Interviewer: The site we're discussing is awkward. Greasy strand residues and a tyrosine lie among several lysines and an arginine, with an acid close by, so a binder has to cover oily surface and answer charge at once. The target is an ASCH domain-containing protein, and the binder is a nanobody, numbered sequentially along its chain.
Target sequence: MSYFYDTFMGYRRKQWLRSIHAIEVQTGGSWHRGVINKKLVEGDTLVIYATFPTLDSVACTIDASRLIDTRGEVAAYQQRTINKVEGQGTMIKLSIPIYEVTA
Starting nanobody: QVQLVESGGGLVQAGGSLRLSCAASGSLSSFEILGWYRQAPGKERELVAAIFIGDGSTYYADSVKGRFTISRDNAKNTVYLQMNSLKPEDTAVYYCAAVDSEDYILYWGQGTQVTVSS

Computed backbone of the complex, before any changes:
């Protein structure tokens, strides 16, 4: 049984999305800021799509991704392995379920 | 592995229309995202339009919203970009793009030049 009404939780998920300012990926020990192309709430899940134009022509291995909130703080971190060759780009989808845990 | 071949570019007057096509050599169902990028001289490559396979929704850059329409035909493994009310600032090389659902790698074709004269 949930404590919160669905509409309240829906607004909280939209509020959480609005708190995300940027997404970055790590390659070669450096963080590269992406462009967020879409943010939405899908059911109980926050979904963010981002592209990384500065890496589009560079062969690299992406080791991690992170979210930056509107205060400039790191909000989330995820270890990744994306191996790309020269002339390839990267688009990342993040899916972040936000739900009430009930007993 | 997946090859993407664009067609339909060319020279057009401002206010005109063009339809770009992109044929894929493999199945479109293996991709997370299908889309179109463009790159103007001296600019970074930008995502112009996309179809997100997970929910079927679309994305359009603000500069093209209301003027461009992305679509696809899965049976033909083809992605389309209908470009209406073209402006000189739409002049760019347009790339068909597909994003693999497993490795986040974005694959591009060779591009097709679109030139909009005033």
């Amino acid at each position: 049984m949930s404590y919160f009404y669905d509409t309240f939780m829906g607004y909280r998920r939209k509020q959480w999305l609005r708190s995300i300012h940027a997404i970055e990926v790590q390659t070669g020990g450096s963080w590269h800021r992406g462009v967020i192309n879409k943010k939405l709430v899908e059911g109980d899940t926050l979904v963010i799509y981002a592209t990384f134009p500065t890496l589009d022509s560079v062969a690299c291995t992406i080791d991690a991704s992170r979210l930056i909130d509107t205060r400039g703080e790191v909000a989330a971190y995820q270890q990744r392995t994306i191996n790309k060759v020269e002339g390839q780009g990267t688009m990342i989808k993040l899916s972040i379920p936000i739900y009430e845990v009930t007993a | 592995q997946v090859q993407l071949v664009e067609s339909g570019g060319g020279l057009v007057q401002a206010g005109g229309s063009l339809r770009l096509s992109c044929a894929a050599s493999g199945s479109l169902s293996s991709f997370e995202i299908l889309g179109w990028y463009r790159q103007a001289p001296g600019k970074e490559r930008e995502l112009v339009a996309a179809i997100f396979i997970g929910d079927g929704s679309t994305y359009y850059a603000d500069s093209v919203k209301g003027r461009f329409t992305i679509s696809r035909d899965n049976a033909k493994n083809t992605v389309y970009l209908q470009m209406n009310s073209l402006k000189p600032e739409d002049t760019a090389v347009y790339y068909c793009a597909a994003v693999d659902s497993e490795d986040y790698i974005l694959y591009w074709g060779q591009g097709t030049q679109v030139t909009v004269s005033s």
How does the starting design meet that surface?

Designer: Bear in mind that everything here, the structures as well as the binding effects, is computed, and nothing has been measured. In the model, F52 in CDR2 lies on the target's K38 and Y49, while I33 in CDR1 covers Y49 and M91. E32 pairs with K93. In CDR3, I105 rests on K84 and Q88, and the backbones of Y104 and L106 bond to those of M91 and G89. One blemish is D55 in CDR2, which sits near E42, a like charge.

Interviewer: Start with F52H, in CDR2. The phenylalanine lies against K38 and Y49. Is that a neutral change as far as predicted binding goes?

Designer: No, it's predicted to be detrimental, so the parent stays. The model no longer settles on a way for the mutant to sit on the target. Histidine is smaller and more polar than phenylalanine, so it probably covers Y49 and the K38 side chain less well.

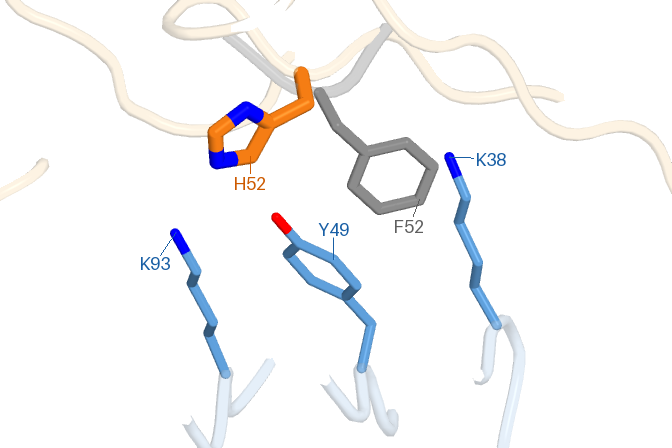
F52H laid onto the earlier design's pose, with the old side chain in gray, the new one in orange and the target's K38, Y49 and K93 in blue. These views use one predicted model apiece and draw its polar contacts as dashes; the text counts only contacts that most of the models share.

Interviewer: Next, Y59F + L106D. Y59, in CDR2, packs on the target's N37. L106, in CDR3, packs on G89 and shares a backbone-to-backbone H-bond with it. Would you expect the pair to push affinity up or down?

Designer: Down, by the prediction, and the parent is kept. Neither new residue has a dependable placement. My guess is that an acid suits the leucine's packed spot poorly, but the changes came together, so the blame can't be divided.

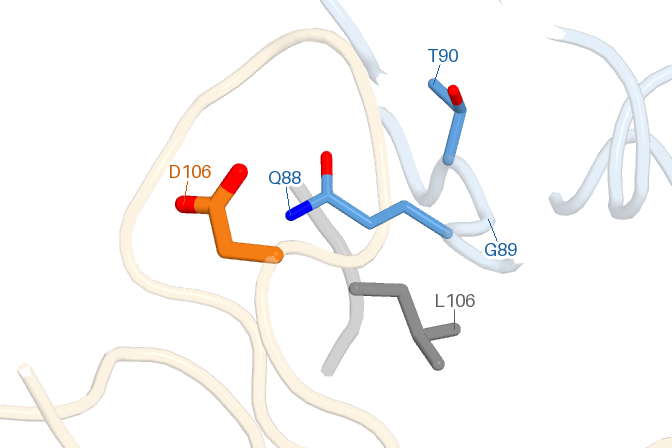
L106D laid onto the earlier design's pose, near Q88, G89 and T90 of the target.

Interviewer: I've been asked to check T58F, also in CDR2. The threonine only grazes K38. Is this mutant a better binder than the parent?

Designer: No, the two are predicted to be on par, and the parent carries on. The pose of the mutant is uncertain, so I can't list new contacts for F58. With so little contact to lose, a level result is unsurprising.

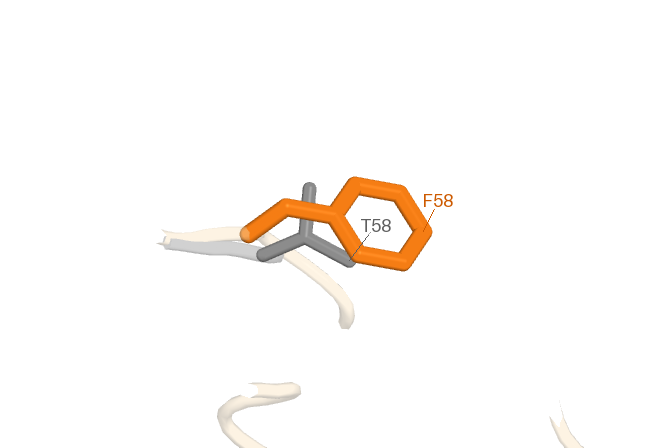
T58F, with no target residue close enough to be drawn.

Interviewer: Then D100E + Y104D, both in CDR3. D100 has no lasting contact with the target. Y104 packs on I82 and I92, and its backbone bonds to that of M91. Is the double change neutral for predicted binding?

Designer: No, it's predicted to be beneficial, and this mutant becomes the parent. D104 forms a salt bridge with the target's R80, still packs on I82 and keeps the backbone bond to M91, though the I92 contact goes. E100 still touches nothing steadily. Elsewhere, E32 gains packing on Y49 and E44 loses P53. An acid facing R80 is the likeliest reason, but D100E isn't tested separately.

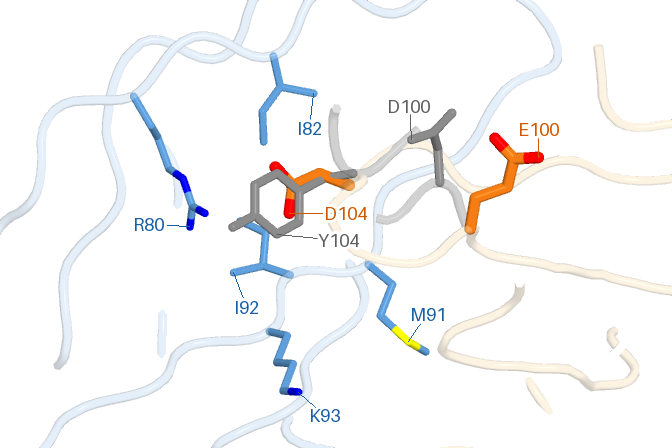
Y104D and D100E, with R80, I82, M91, I92 and K93 of the target.

Interviewer: Y107N is at the end of CDR3, where the tyrosine just skims Q88. Does it move affinity up or down?

Designer: Neither direction, according to the prediction, so the parent is unchanged. N107 does gain an H-bond to Q88, and the side chain of W108 gains one to the backbone of G87. Those polar contacts probably replace bonds to water, which would leave little net gain.

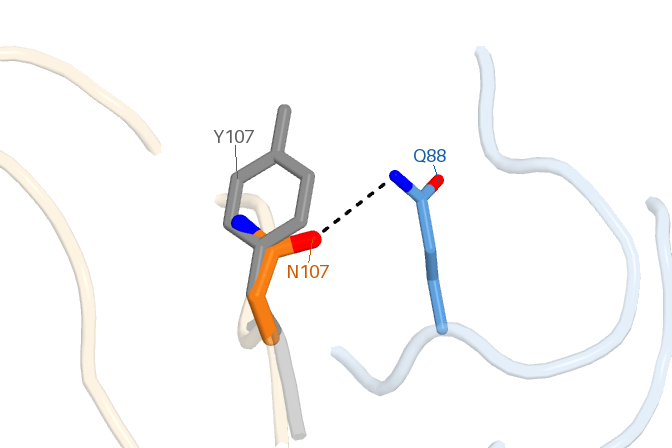
Y107N beside Q88 of the target.

Interviewer: What about I105G, in CDR3? The isoleucine packs on K84 and Q88. Would this be a better binder than the parent?

Designer: No, a poorer one, as predicted, and the parent stays in place. The mutant has no reliable pose. Glycine has no side chain to cover K84 and Q88, and it makes the loop more flexible, so lost packing is the plausible cause.

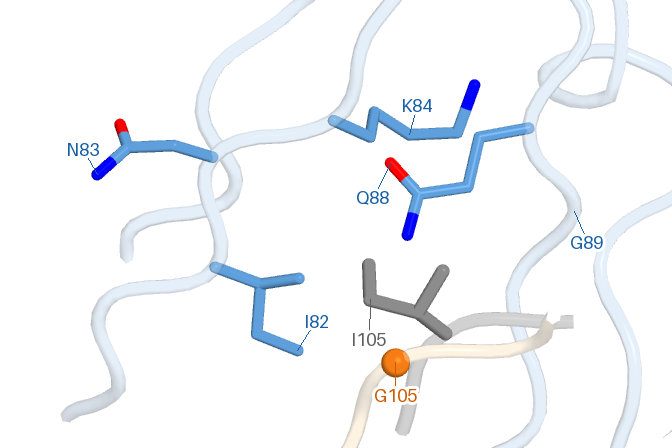
I105G, with I82, N83, K84, Q88 and G89 of the target.

Interviewer: Back to position 107 with Y107Q. The parent's tyrosine still has only that slight touch on Q88. Is the change neutral?

Designer: Yes, neutral by prediction, and the parent is retained. Q107 holds no steady contact. L106 picks up packing on M91, and the W108 side chain again bonds to the backbone of G87. As with asparagine, a residue at the edge of the interface seems to have little influence.

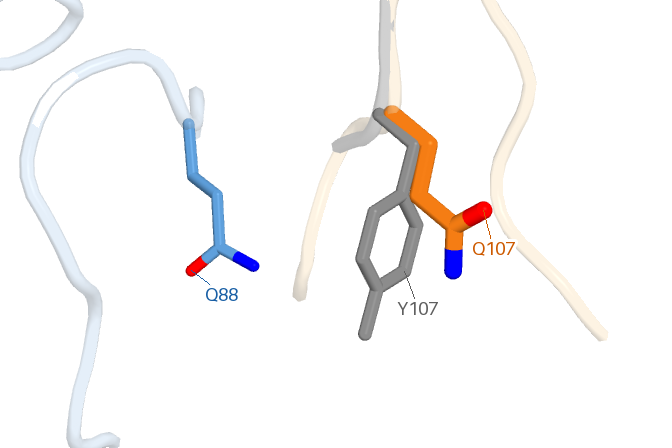
Y107Q beside Q88 of the target.

Interviewer: And F52S? That takes away the same ring on K38 and Y49. Up or down?

Designer: Down, the prediction says, so the parent holds. The binding pose is lost here too. Serine is small and polar and can't offer the broad, oily face of phenylalanine, which fits what histidine showed.

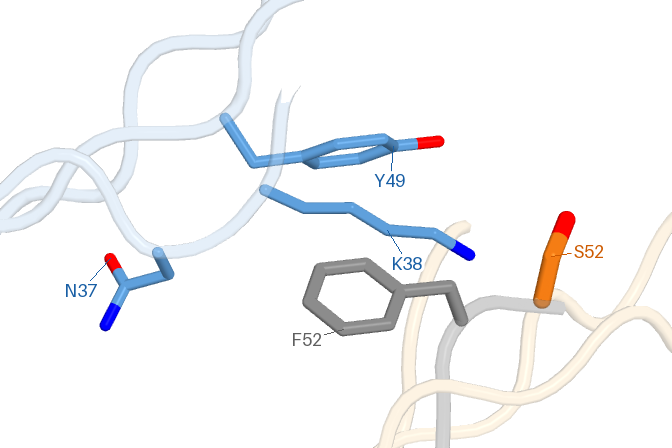
F52S, with N37, K38 and Y49 of the target.

Interviewer: Now D104E + Y107L in CDR3. D104 has its salt bridge with R80, its packing on I82 and its backbone bond to M91, and Y107 skims Q88. Is the mutant a better binder than the parent?

Designer: No, they're predicted to be level, and the parent remains. E104 reproduces all three of D104's contacts, and L107 skims Q88 just as the tyrosine did. Glutamate carries the same charge as aspartate, so the match with R80 probably survives the extra length.

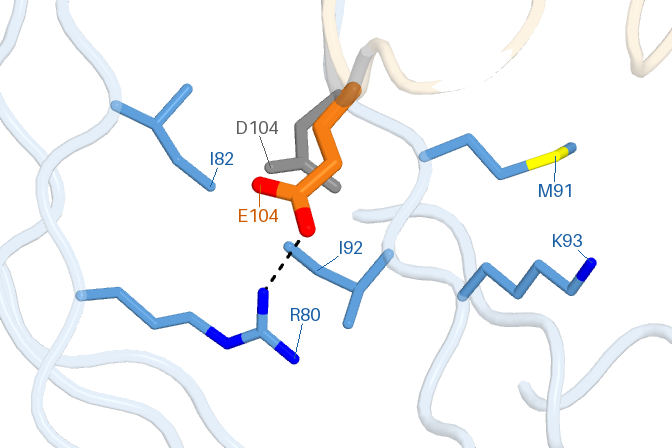
D104E, with R80, I82, M91, I92 and K93 of the target.

Interviewer: Consider D55R + S57D in CDR2. In the parent, D55 has a salt bridge with K38 but also sits near the like charge of E42, and S57 has an H-bond to K38. Is swapping both a neutral change?

Designer: No, it's a beneficial one in the prediction, and the mutant is the new parent. R55 pairs with E42 and packs on L40 and Y49, while D57 takes up a salt bridge with K38 and packs on it. The D104 salt bridge with R80 is lost along the way. Removing an acid from beside E42 is a plausible reason, though the pair can't be split here.

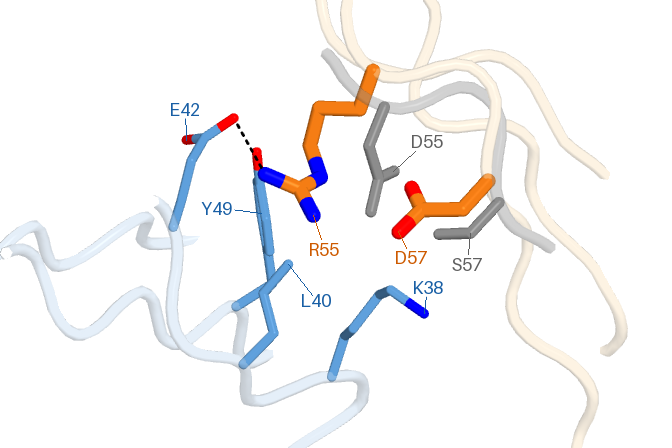
D55R and S57D, with K38, L40, E42 and Y49 of the target.

Interviewer: With D104 no longer bridged to R80, what does D104L do? The aspartate still packs on I82 and keeps its backbone bond to M91. Up or down?

Designer: Down, and by a wide margin in the prediction, so the parent is kept. No trustworthy pose remains. Leucine can pack but can't answer the positive charge of R80 nearby, which may be why it fails, although the parent's contacts alone don't account for so large a drop.

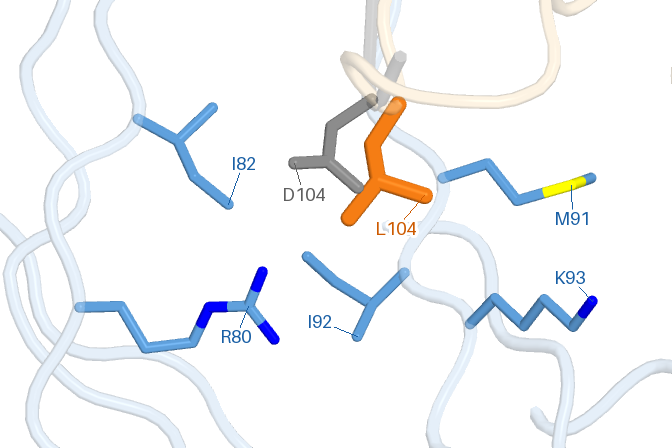
D104L, with R80, I82, M91, I92 and K93 of the target.

Interviewer: I've been asked about R55N as well. R55 packs on L40 and Y49 and pairs with E42. Does asparagine make a better binder than the parent?

Designer: No, the prediction puts them on par, and the parent goes forward with R55. N55 keeps an H-bond to E42 but not the packing, and E32 loses its packing on Y49. Asparagine, like arginine, puts no negative charge beside E42, which may be what matters most here.

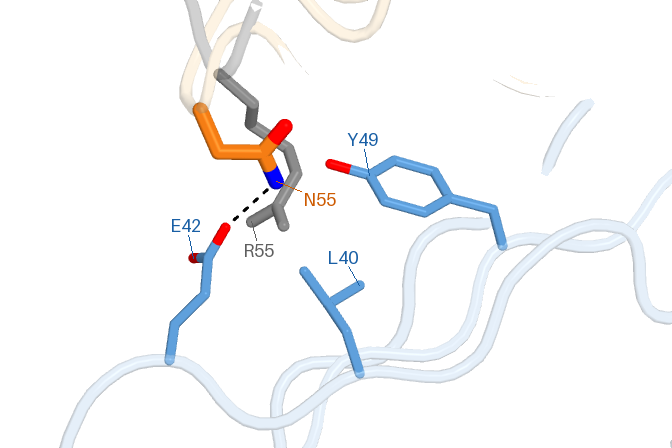
R55N, with L40, E42 and Y49 of the target.

Interviewer: I105N + L106F changes two CDR3 neighbours. I105 packs on K84 and Q88. L106 packs on G89 and T90 and has its backbone bond to G89. Is that neutral for binding?

Designer: No, it's strongly detrimental by prediction, and the parent stands. Neither new side chain is placed with any confidence. Asparagine is polar where isoleucine was oily, and phenylalanine is bulkier than leucine. Either could be at fault, and this mutant doesn't say which.

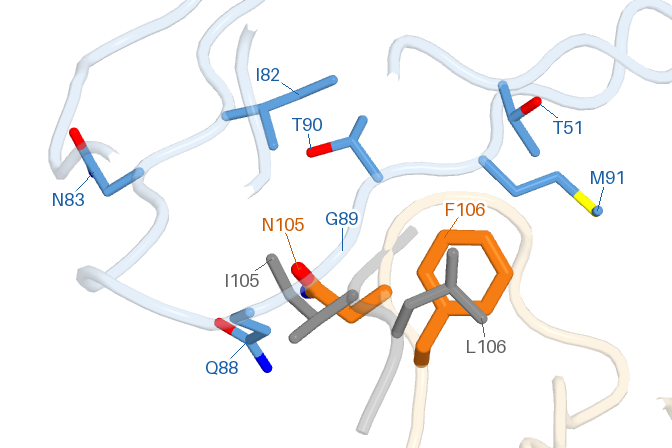
L106F and I105N, with T51, I82, N83, Q88, G89, T90 and M91 of the target.

Interviewer: F52E + Y59R is a pair in CDR2. F52 covers K38 and Y49, and Y59 packs on N37. Does it take affinity up or down?

Designer: Down, and far down, in the prediction, so the parent is untouched. The model finds no dependable pose. An acid near K38 might sound attractive, but it gives up the aromatic surface at 52, which is probably costly. How much Y59R adds is unknown.

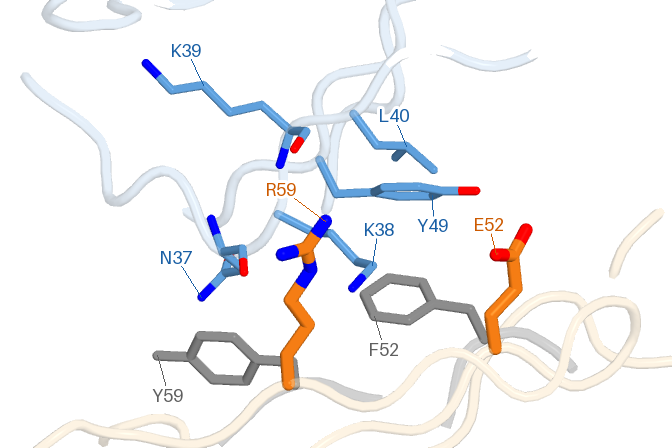
F52E and Y59R laid onto the earlier design's pose, with N37, K38, K39, L40 and Y49 of the target.

Interviewer: Next is L106P + Y107V, again in CDR3. L106 has its packing on G89 and T90 and its backbone bond to G89, and Y107 only brushes Q88. Would this be a better binder than the parent?

Designer: No, a much poorer one, the prediction suggests, and the parent continues. The pose dissolves. Proline is rigid and restricts the backbone just where the parent bonds to G89, so it's the likelier culprit, though valine arrived with it.

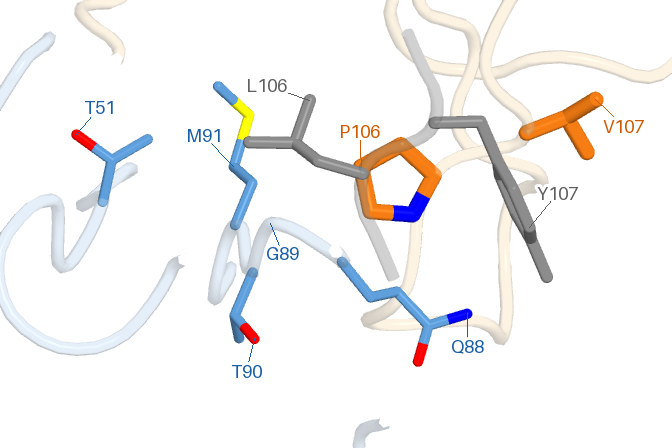
L106P and Y107V, with T51, Q88, G89, T90 and M91 of the target.

Interviewer: F31Y is in CDR1, and F31 has no steady contact with the target. Is it a neutral change?

Designer: No, it's predicted to be beneficial, and it joins the parent. Y31 doesn't touch the target steadily either. What does change is that D104 regains its salt bridge with R80. Whether the added hydroxyl brings that about, the contacts don't show.

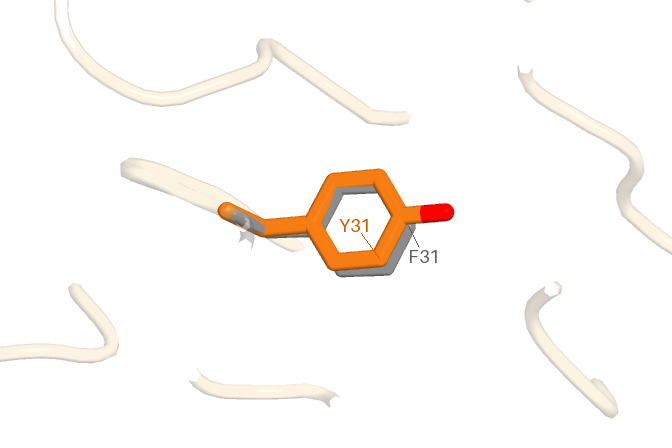
F31Y, with no target residue close enough to be drawn.

Interviewer: Then I33V, also in CDR1, where the isoleucine packs on Y49 and M91. Up or down?

Designer: Up, the prediction says, and the mutant becomes the parent. V33 packs on the same two residues. Valine is slightly smaller and just as oily, so it may simply fit better, but the list of contacts is identical and doesn't explain the gain.

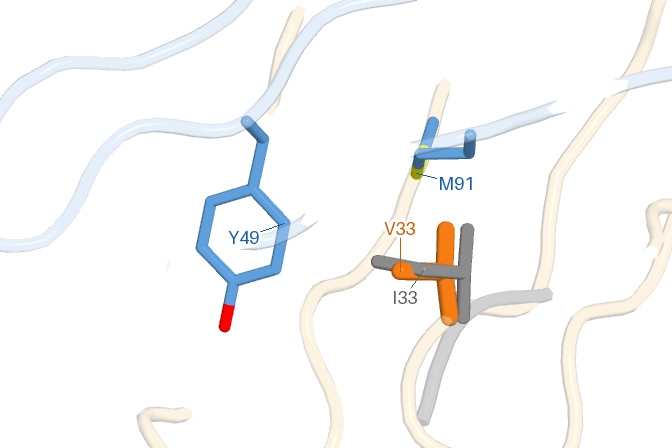
I33V, with Y49 and M91 of the target.

Interviewer: D57T + T58Y goes back to CDR2. D57 has its salt bridge with K38, and the backbone of T58 has an H-bond to K38. Is the mutant a better binder than the parent?

Designer: No, they're predicted to be equals, so the parent keeps D57 and T58. T57 has an H-bond to K38 and packs on it, and the backbone bond at 58 persists. R55 shifts, gaining V47 and an H-bond to Y49 but losing L40 and coming near K93, a like charge. With K38 still engaged, a level result is reasonable.

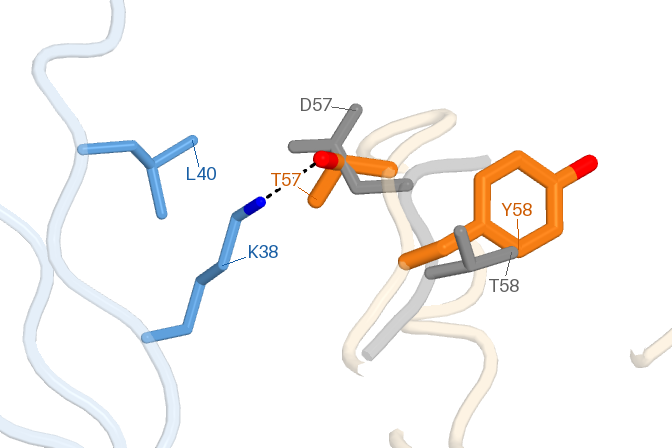
D57T and T58Y, with K38 and L40 of the target.

Interviewer: And L34M, in CDR1? The leucine has no steady contact with the target. Is that neutral?

Designer: No, beneficial, if the prediction holds, and it's carried forward. M34 doesn't reach the target either. R55 gains packing on E42 and an H-bond to Y49. Methionine is more flexible than leucine and may let neighbouring residues settle differently, but the contacts don't establish that.

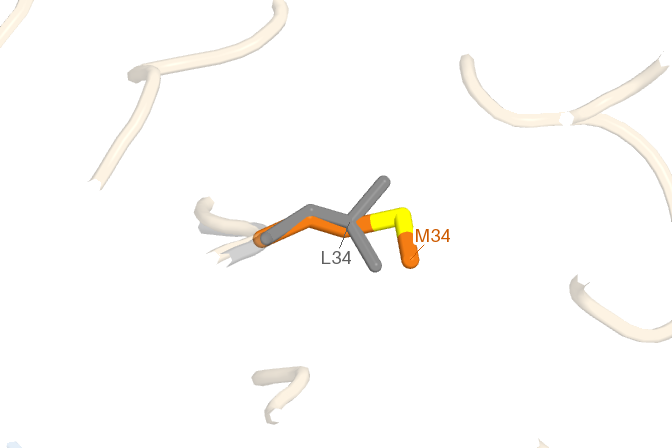
L34M, with no target residue close enough to be drawn.

Interviewer: So where does the design end up?

Designer: The L34M mutant is the best overall, and it's predicted to be far better than the start. It carries F31Y, I33V, L34M, D55R, S57D, D100E and Y104D, and its modelled pose is a confident one.
Final design: QVQLVESGGGLVQAGGSLRLSCAASGSLSSYEVMGWYRQAPGKERELVAAIFIGRGDTYYADSVKGRFTISRDNAKNTVYLQMNSLKPEDTAVYYCAAVESEDDILYWGQGTQVTVSS

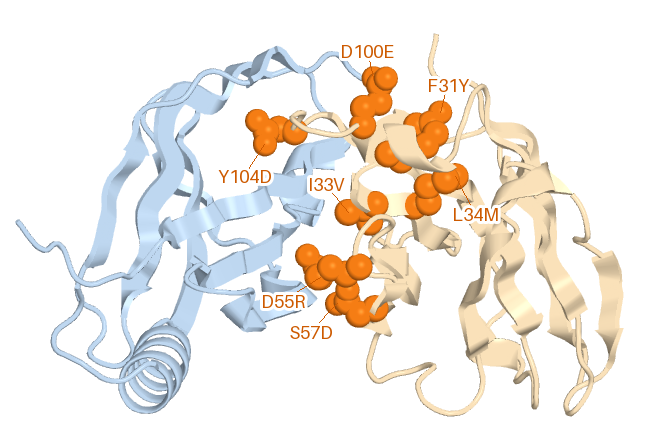
The whole final complex, with the target in pale blue, the binder in pale orange and the side chains that differ from the start as orange spheres.

Interviewer: What does this target want from a binder, then?

Designer: The predictions favor an aromatic, oily residue at 52, over K38 and Y49. Phenylalanine stays because histidine and serine each fail alone, and glutamate fails in a pair. They also favor an oily side chain at 105 against K84 and Q88, since glycine fails alone. Leucine at 106 looks worth keeping for its packing and backbone bond to G89, but aspartate, phenylalanine and proline were each tried only alongside another change.

Near R80, position 104 favors an acid. Aspartate came in with D100E, glutamate held level alongside Y107L, and leucine alone was far worse. By E42, the advice is to avoid an acid at 55. Arginine and asparagine look equivalent there, though the gain on leaving aspartate was shared with S57D. At 57, aspartate or threonine can engage K38, again judged only in pairs.

In CDR1, valine at 33 is favored over isoleucine against Y49 and M91. Tyrosine at 31 and methionine at 34 help without touching the target, for reasons that remain open. Positions 58 and 107 seem forgiving, so they're poor places to look for large gains. Y59 was changed only in losing pairs, so its own weight is unknown. E32, L47, V99 and W108 also make contacts in the final model, but none of them was varied, so keeping them is caution rather than a lesson.